The target was the arrestin-like N-terminal domain-containing protein from Euzebya.

Target sequence: MIVLETDRRVAVVGDVVRARASWQHDKAPKEVRVELRWYTEGRGTRNRGVVDRVVHTADAGPIPPVFEAVLTVPREGPVTYDGSMIRIRWEVHATVDVAWARDPDQSVPLVVRPGVAEDG

Starting nanobody, numbered sequentially along the chain: QVQLVESGGGLVQPGGSLRLSCAASGFTSGIRPMSWVRQAPGEGFEWVSSIFTDGSVVDGDSAKGRFTTSRDDAKNTLYLQMSNLQPEDTGVYYCATLVYDDSRRASVSWGQGTQVTVSS

Computed backbone of the complex, before any changes:
């Protein structure tokens, strides 16, 4: 079970998105990853990209069951798009990587908009 | 180098209270998630609670209703107010925090712990 939360569901290119995750699992994780991703839906070739990632590795002992990440929406690249043939969707995705078991994961959707002029 | 120093442990009678502190120093950037973790003699580690950068707290089962976690951001000090202590709360209580490096990786830094003993 992962609880994943973000400080915003809508971001403009160049914004940061703050994410926090907590989880419960019988096994201590080897690694926890929080990623900012986009992917296409609809007809044709499916595309995806990971535009930012923060990783927490259990190098010096067990990982406490909480994680925070600050993820940056790039100034260039796709934005959320809702066309008739293809859609572009964004998410923040958390994975808790445990040994010898299926990795729990969770996503929170994000809407990414193009930037606007900075006049005040 | 991040340093964590726990204090406030001791011997109390069942039903008693203690307030633990964890002084943190050596942070190279901002406040980060911090956790209380305990270990009973001969047992594994048990997560007690965590506090996110924004002050939101997530409690483990052992903490719900009895322990209150807080942080003084100006002093980088984590607190655990424990009440209605029982013998099963006996153990070493550790403070842990995430430490971020330049490569967007996080690891856990641990203190040396403070002993809590609950007995008649």
């Amino acid at each position: 079970m992962i609880v994943l939360e973000t400080d915003r569901r809508v971001a403009v290119v160049g914004d940061v998105v703050r994410a926090r995750a907590s989880w419960q699992h019988d096994k201590a994780p080897k690694e926890v990853r929080v990623e900012l991703r986009w992917y296409t839906e609809g007809r044709g070739t499916r595309n995806r990209g990971v535009v930012d990632r923060v990783v927490h590795t259990a190098d010096a002992g067990p990982i406490p069951p909480v994680f925070e990440a600050v993820l940056t929406v790039p100034r260039e690249g796709p934005v959320t798009y809702d066309g008739s043939m293809i859609r572009i969707r964004w998410e923040v995705h958390a994975t808790v990587d445990v040994a010898w078991a299926r990795d729990p994961d969770q996503s929170v959707p994000l809407v990414v908009r193009p930037g606007v002029a900075e006049d005040g | 180098q991040v340093q964590l120093v726990e204090s406030g442990g001791g011997l109390v009678q069942p039903g008693g209270s203690l307030r633990l502190s964890c002084a943190a120093s050596g942070f190279t950037s901002g406040i980060r998630p911090m956790s209380w973790v305990r270990q009973a003699p001969g047992e594994g580690f048990e997560w007690v609670s965590s506090i996110f950068t924004d002050g939101s707290v997530v409690d483990g089962d052992s903490a719900k209703g009895r322990f209150t976690t807080s942080r003084d951001d100006a002093k980088n000090t984590l607190y655990l107010q424990m009440s209605n202590l029982q013998p099963e709360d006996t153990g070493v209580y550790y403070c842990a925090t995430l430490v971020y490096d330049d490569s967007r990786r996080a690891s856990v830094s641990w203190g040396q712990g403070t002993q809590v003993t609950v007995s008649s």

All structures and changes in binding described here were predicted by computation, not measured.

## Trial 1: S35K/A106F

The binder's Ser35, in CDR1, lay against target Pro64. Its Ala106, in CDR3, touched target His56 and formed backbone hydrogen bonds with Val55 and Thr57. S35K/A106F pushed predicted binding sharply downward. The variant could not be placed reliably on the target. Either larger side chain may have crowded a close approach between the proteins.

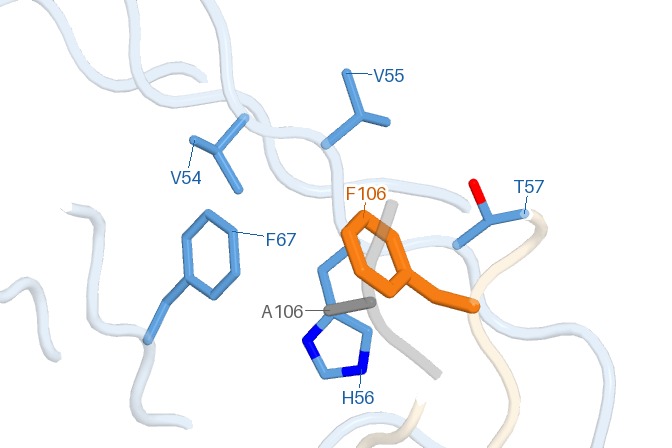
A106F overlaid on the earlier pose by target Val55, His56 and Thr57, with the old side chain gray, the new one orange and target residues blue. Here and below, any dashes link polar atoms that lie close in one sampled model; the description keeps to bonds found in a majority of the models.

## Trial 2: V58F

Here V58F was examined, enlarging a CDR2 valine that had no steady partner on the target. Modelled binding was greatly diminished, and no dependable complex emerged. The ring was perhaps hard to accommodate as this binder sat.

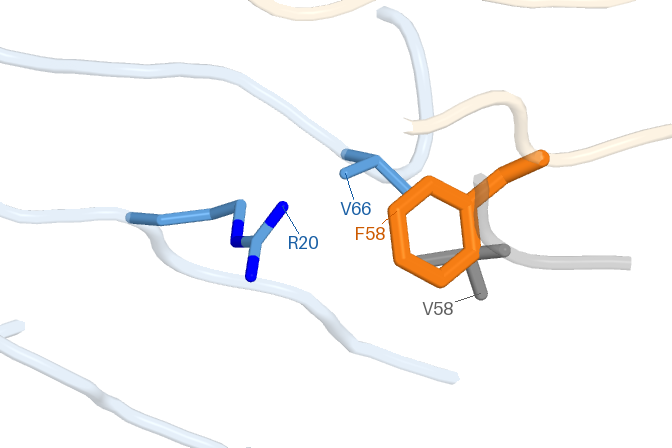
V58F with target Arg20 and Val66.

## Trial 3: T53D/S107G

Binder Thr53 hydrogen-bonded to target Glu68 through both backbone and side chain, while binder Ser107 grazed target His56 and Thr57. T53D/S107G was expected to lower affinity severely. The binding geometry became uncertain. Aspartate may have repelled the glutamate, and glycine may have loosened CDR3, but their effects were not separated.

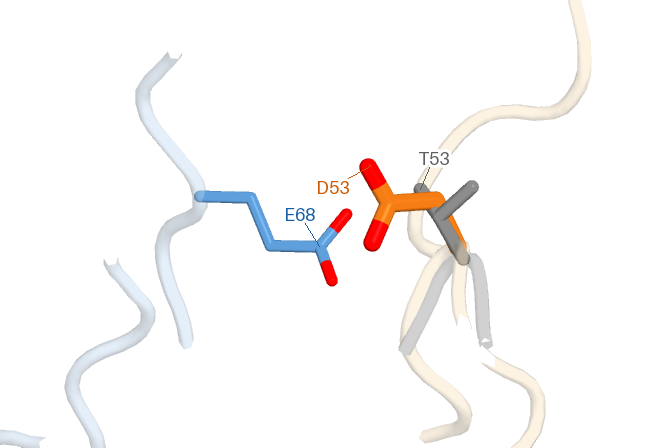
T53D overlaid on the earlier pose beside target Glu68.

## Trial 4: F52V

F52V removed a CDR2 ring that rested on target Arg20, Val66 and Glu68. The swap drove computed binding steeply down and left no trustworthy pose. A short, branched valine probably could not cover the surface that a flat ring had spanned.

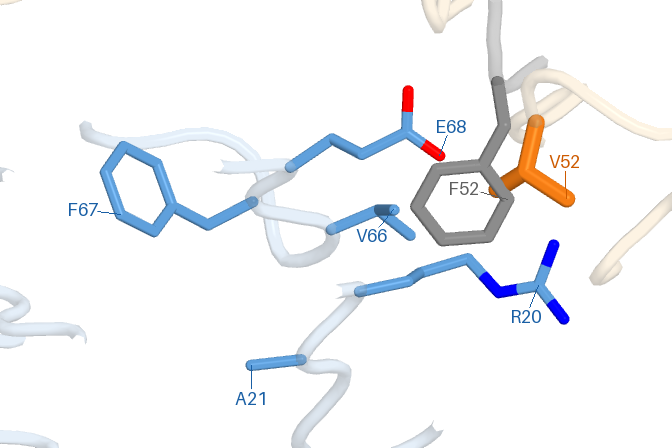
F52V with target Arg20, Val66 and Glu68.

## Trial 5: P33S/F52L

P33S/F52L put leucine in place of the same ring and serine in place of a CDR1 proline that touched target Glu68. Predicted binding was much weakened, with no clear placement of the binder. Leucine kept the hydrophobic character but not the shape, and serine may have relaxed the loop; either could have contributed.

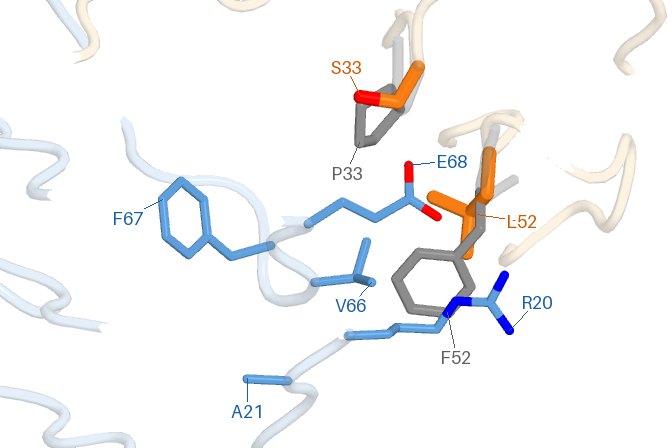
P33S/F52L with target Arg20, Val66 and Glu68.

## Trial 6: S56V

Ser56, in the binder's CDR2, formed a hydrogen bond with target Arg20. S56V was expected to raise affinity, and the variant became the best design so far. Valine lay against the same arginine. An arginine offers a hydrocarbon stem and a flat face as well as a charge, and covering these was plausibly worth more than a hydrogen bond that water could also supply.

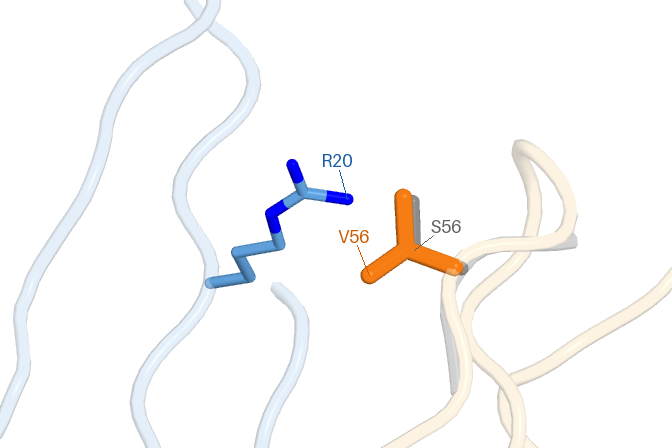
S56V beside target Arg20.

## Trial 7: R32K/V58F

With Val56 retained, R32K/V58F changed a CDR1 arginine that brushed target Glu68 and the CDR2 valine that still lacked a steady contact. The pair pushed modelled binding far downward. No reliable structure explained the loss, although it resembled the result of V58F alone.

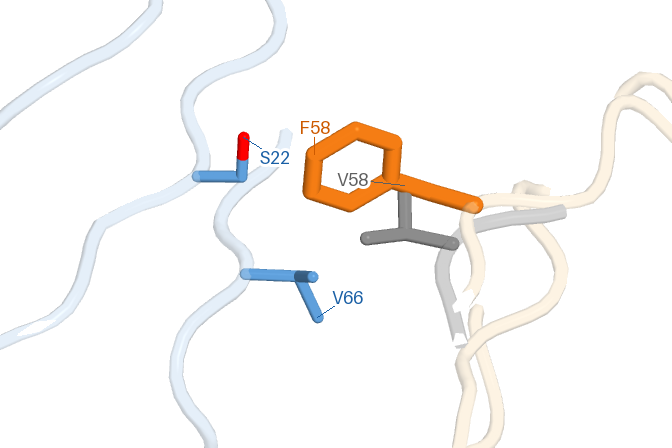
V58F with target Ser22 and Val66.

## Trial 8: P33R/R105F

Here P33R/R105F was examined. Binder Pro33 rested on target Glu68, and Arg105 in CDR3 only skimmed target Val55 and Thr57. Predicted binding was greatly diminished, and the pose was left in doubt. Arginine might have paired with the glutamate, but may have been too large for the site; the change in CDR3 could also have been responsible.

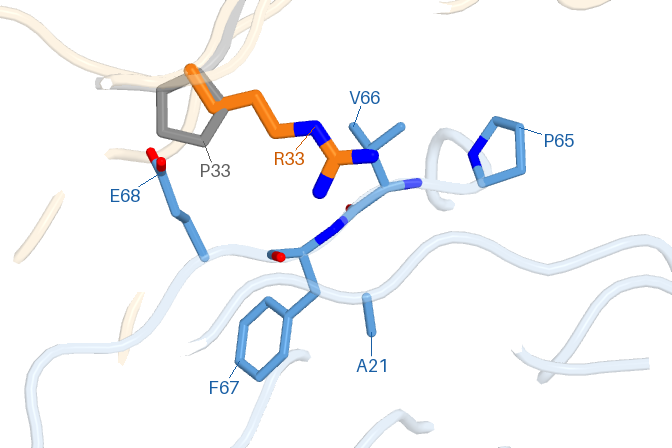
P33R overlaid on the earlier pose near target Val66, Phe67 and Glu68.

## Trial 9: S107R

Ser107 in CDR3 made only glancing contact with target His56. S107R was expected to leave affinity about the same, and was not kept. The arginine did form a salt bridge with target Asp59, but the cost of desolvating and ordering a long side chain may have cancelled the gain.

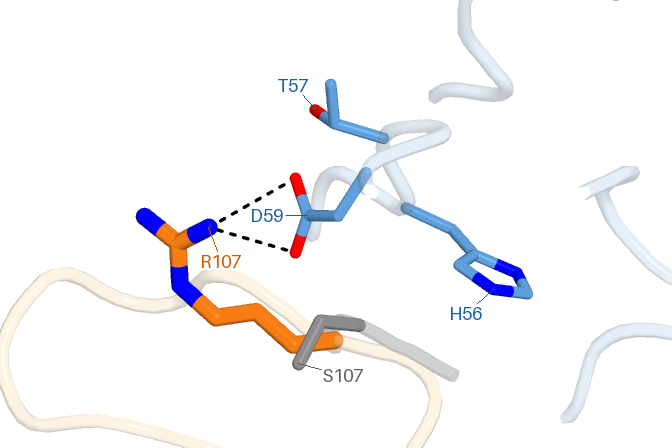
S107R with target His56, Thr57 and Asp59.

## Trial 10: P33A/V58F

P33A/V58F trimmed the binder proline lying on target Glu68 and again enlarged the unengaged CDR2 valine. Together the swaps pushed predicted binding upward, and both were carried forward.

The binder shifted. Its Ala33 only grazed Glu68, while its Phe58 spread over target Glu5, Thr6, Asp7, Arg18, Ala19 and Arg20. Binder Trp47 reached target Arg20, binder Phe52 met target Arg18, and binder Ser50 hydrogen-bonded to Glu68, as some contacts with target Pro64, Pro65 and Val66 lapsed. Since V58F had fared badly twice with Pro33 present, alanine may have allowed a pose with room for the ring, though P33A was never tried alone.

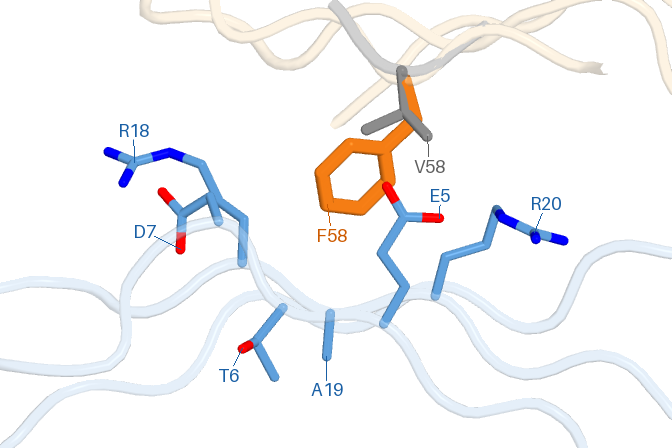
V58F with target Glu5 to Asp7 and Arg18 to Arg20, the old binder overlaid on the new pose.

## Trial 11: S50T

S50T added a methyl group to the CDR2 serine now bonded to target Glu68. Computed binding was sharply reduced. Threonine lay on target Val66 instead, and the binder moved, taking its Phe52 off target Arg18 and Val70 and bringing its Arg32 near the like charge of Arg18. A branched side chain apparently could not present its hydroxyl as serine had.

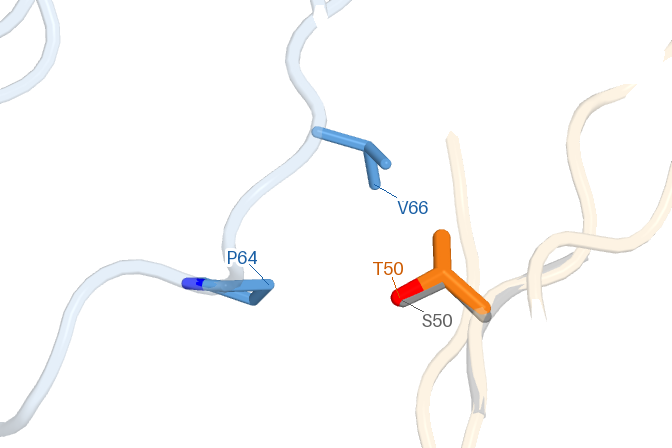
S50T with target Pro64 and Val66, the old binder overlaid on the new pose.

## Trial 12: F52L/V108K

Binder Phe52 covered target Arg18, Glu68 and Val70, and Val108 in CDR3 touched target Pro64. F52L/V108K was expected to lower affinity greatly. No credible complex was obtained. Loss of the ring, a charge forced against proline, or both could have accounted for this.

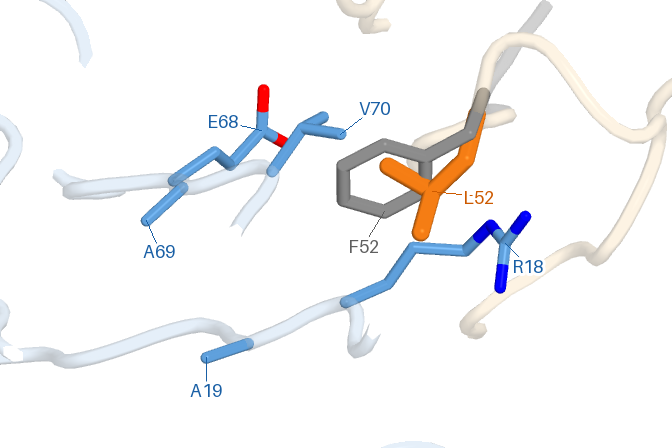
F52L overlaid on the earlier pose by target Arg18, Glu68 and Val70.

## Trial 13: V56S

V56S restored the original serine where binder Val56 now leaned on target Arg18. The reversal sent modelled binding steeply downward and left the binder without a settled position. This agreed with trial 6, suggesting that nonpolar contact with an arginine served this position better in either pose.

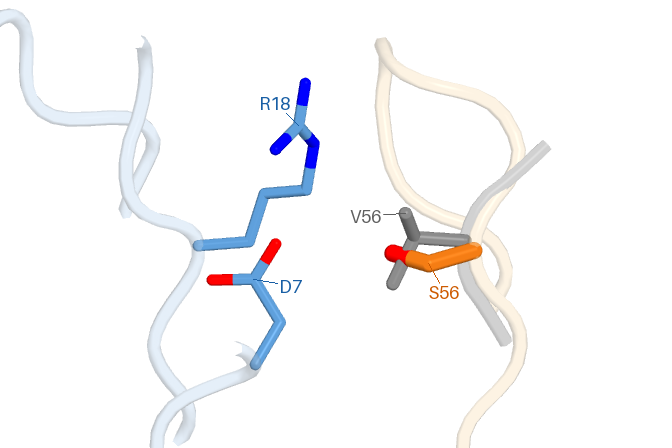
V56S overlaid on the earlier pose near target Asp7 and Arg18.

## Trial 14: D54S

Here D54S was examined, removing a CDR2 carboxylate that lay against target Arg18 in a salt bridge. Predicted binding was greatly diminished, and the arrangement of the complex became unclear. The charge pair probably helped hold the arginine where binder Phe52 and Val56 could cover it.

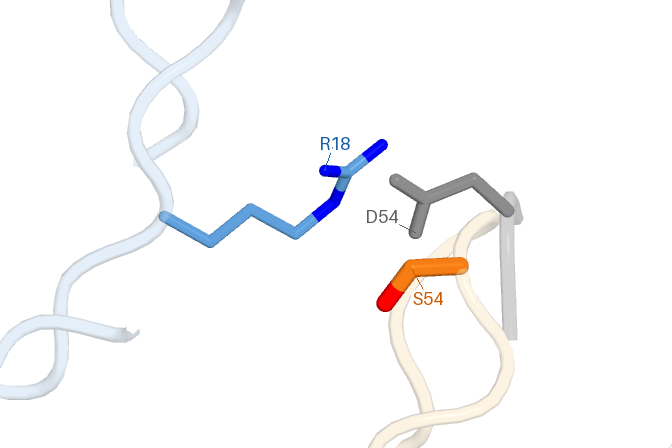
D54S beside target Arg18.

## Trial 15: Y100E/V108T

In CDR3, Tyr100 touched target Val54 and Val70 and hydrogen-bonded to the latter's backbone, while binder Val108 sat on target Pro64. Y100E/V108T was expected to raise affinity, and gave the best design so far.

Glutamate kept only the Val54 contact, which binder Arg104 now shared. Threonine stayed on Pro64 and added a hydrogen bond to target His56. Elsewhere, binder Phe58 lost target Arg18 and Ala19, and binder Phe45 left target Pro62. A hydroxyl on a valine-shaped side chain offered one plausible benefit, but neither swap was tested separately.

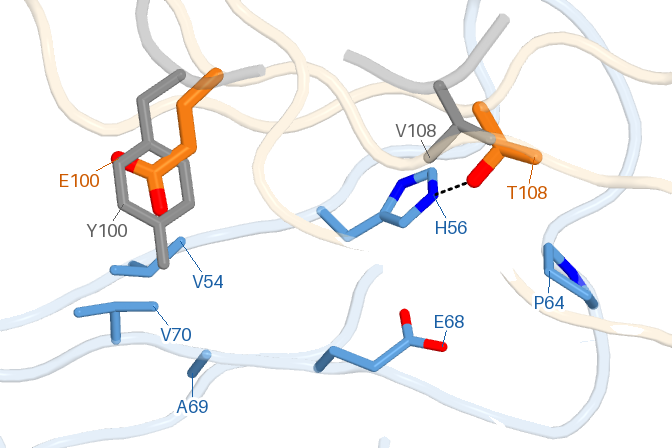
Y100E/V108T with target Val54, His56, Pro64 and Val70.

## Trial 16: F52L

F52L, now on its own, replaced the binder ring spanning target Arg18, Glu68 and Val70. It pushed computed binding far downward. Leucine reached only Glu68, and binder Asp54 and Val56 also lost their packing against Arg18. The ring thus seemed to organize its neighbors around that arginine.

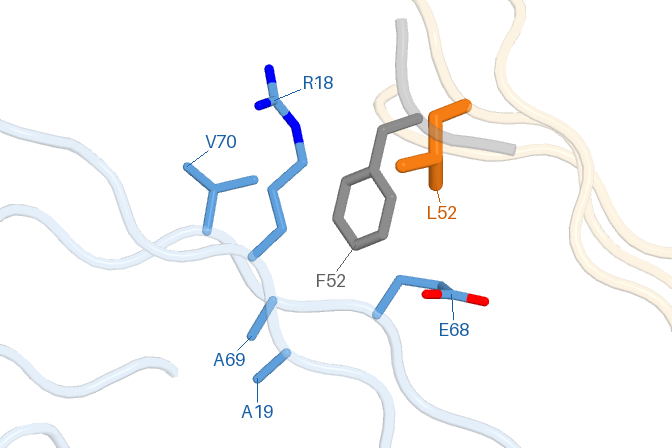
F52L with target Arg18, Glu68 and Val70.

## Trial 17: L98Y/T108H

L98Y/T108H altered two CDR3 residues: Leu98, which lay on target Phe67 and Glu68, and Thr108, which engaged target His56 and Pro64. Predicted binding was essentially unaffected, and neither swap was retained. Tyrosine touched His56 and bonded to the Glu68 backbone, while histidine kept threonine's partners and added target Ile63. Losses elsewhere, including the hydrogen bond from binder Ala106 to His56, may have offset these gains.

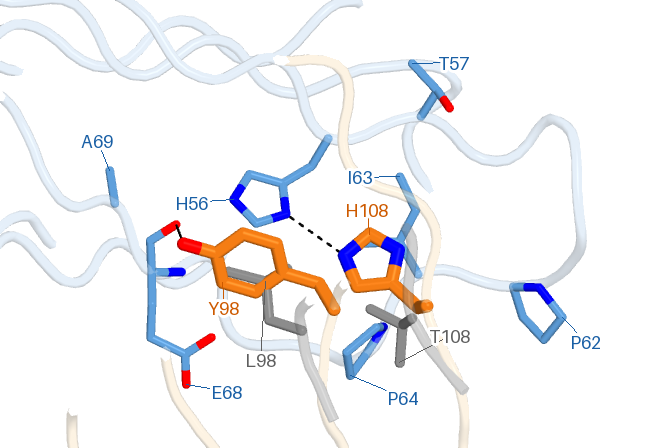
L98Y/T108H with target His56, Ile63, Pro64 and Glu68.

## Trial 18: F52L/V56A

Binder Phe52 and Val56 both pressed on target Arg18. Shrinking them through F52L/V56A was expected to lower affinity. Leucine again touched only target Glu68, and alanine had no steady partner, so uncovering the arginine was the likely cost. The contacts did not explain why the decline was milder than with F52L alone.

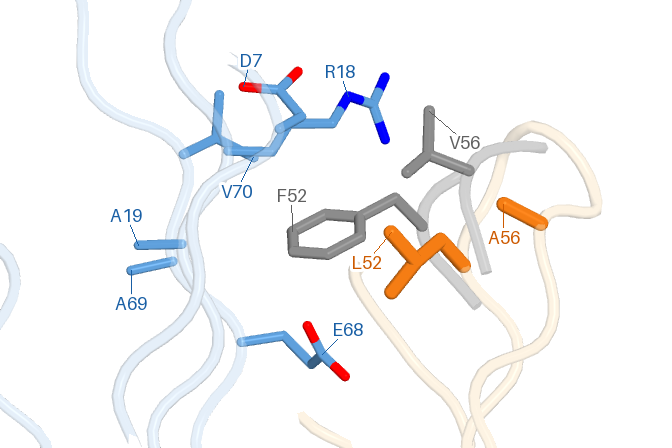
F52L/V56A with target Arg18, Glu68 and Val70.

## Trial 19: M34F/S50I

Met34 in CDR1 lightly brushed target Glu68, the hydrogen-bond partner of binder Ser50. M34F/S50I drove modelled binding sharply down. The binder shifted, with phenylalanine making no steady contact, isoleucine lying on target Pro65, and binder Trp47 leaving target Arg20. As with S50T, a branched residue at position 50 may have upset the pose, although M34F could have contributed.

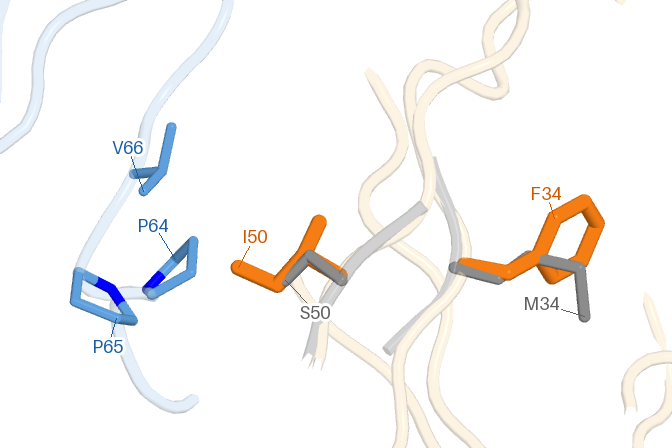
M34F/S50I with target Pro64, Pro65 and Val66, the old binder overlaid on the new pose.

## The resulting design

The best design overall came from trial 15 and carried P33A/S56V/V58F/Y100E/V108T. It was predicted to bind far better than the starting nanobody, through a confidently modelled interface.

Final sequence: QVQLVESGGGLVQPGGSLRLSCAASGFTSGIRAMSWVRQAPGEGFEWVSSIFTDGVVFDGDSAKGRFTTSRDDAKNTLYLQMSNLQPEDTGVYYCATLVEDDSRRASTSWGQGTQVTVSS

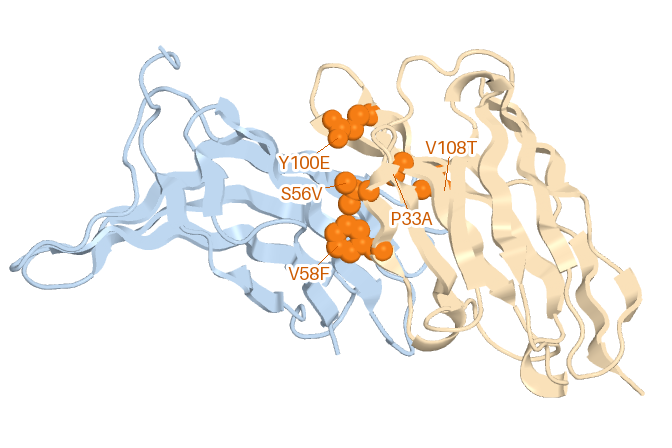
The final complex, with the target pale blue, the binder pale orange and side chains that differ from the start as orange spheres.

The predictions favored a binder whose CDR2 covered the target's strand residues Arg18, Arg20 and Glu68. On the binder, this meant an aromatic ring at 52, a carboxylate at 54, a nonpolar valine at 56 and a small, unbranched hydrogen-bonding residue at 50. Phenylalanine at 58 extended the cover to target Glu5 through Asp7, but was favored only together with alanine at 33.

In CDR3, the favored design kept Arg104 and Ala106 paired with the backbone of target Val55, with Arg104 also bridging to target Asp52. Binder Leu98 lay on target Phe67, and binder Thr108, introduced alongside Glu100, bonded to target His56. Framework Val37, Phe45, Trp47 and Trp110 supplied nonpolar surface for the target's proline-rich loop around Pro64 and Pro65.

The predictions disfavored smaller side chains at binder positions 52 and 56, loss of the charge at 54 and branching at 50. Bulk at 33, 35 or 106, an acid at 53 and lysine at 108 were also suspect, though seen only in paired swaps. Extra contacts from larger residues at 98, 107 and 108 brought no predicted gain.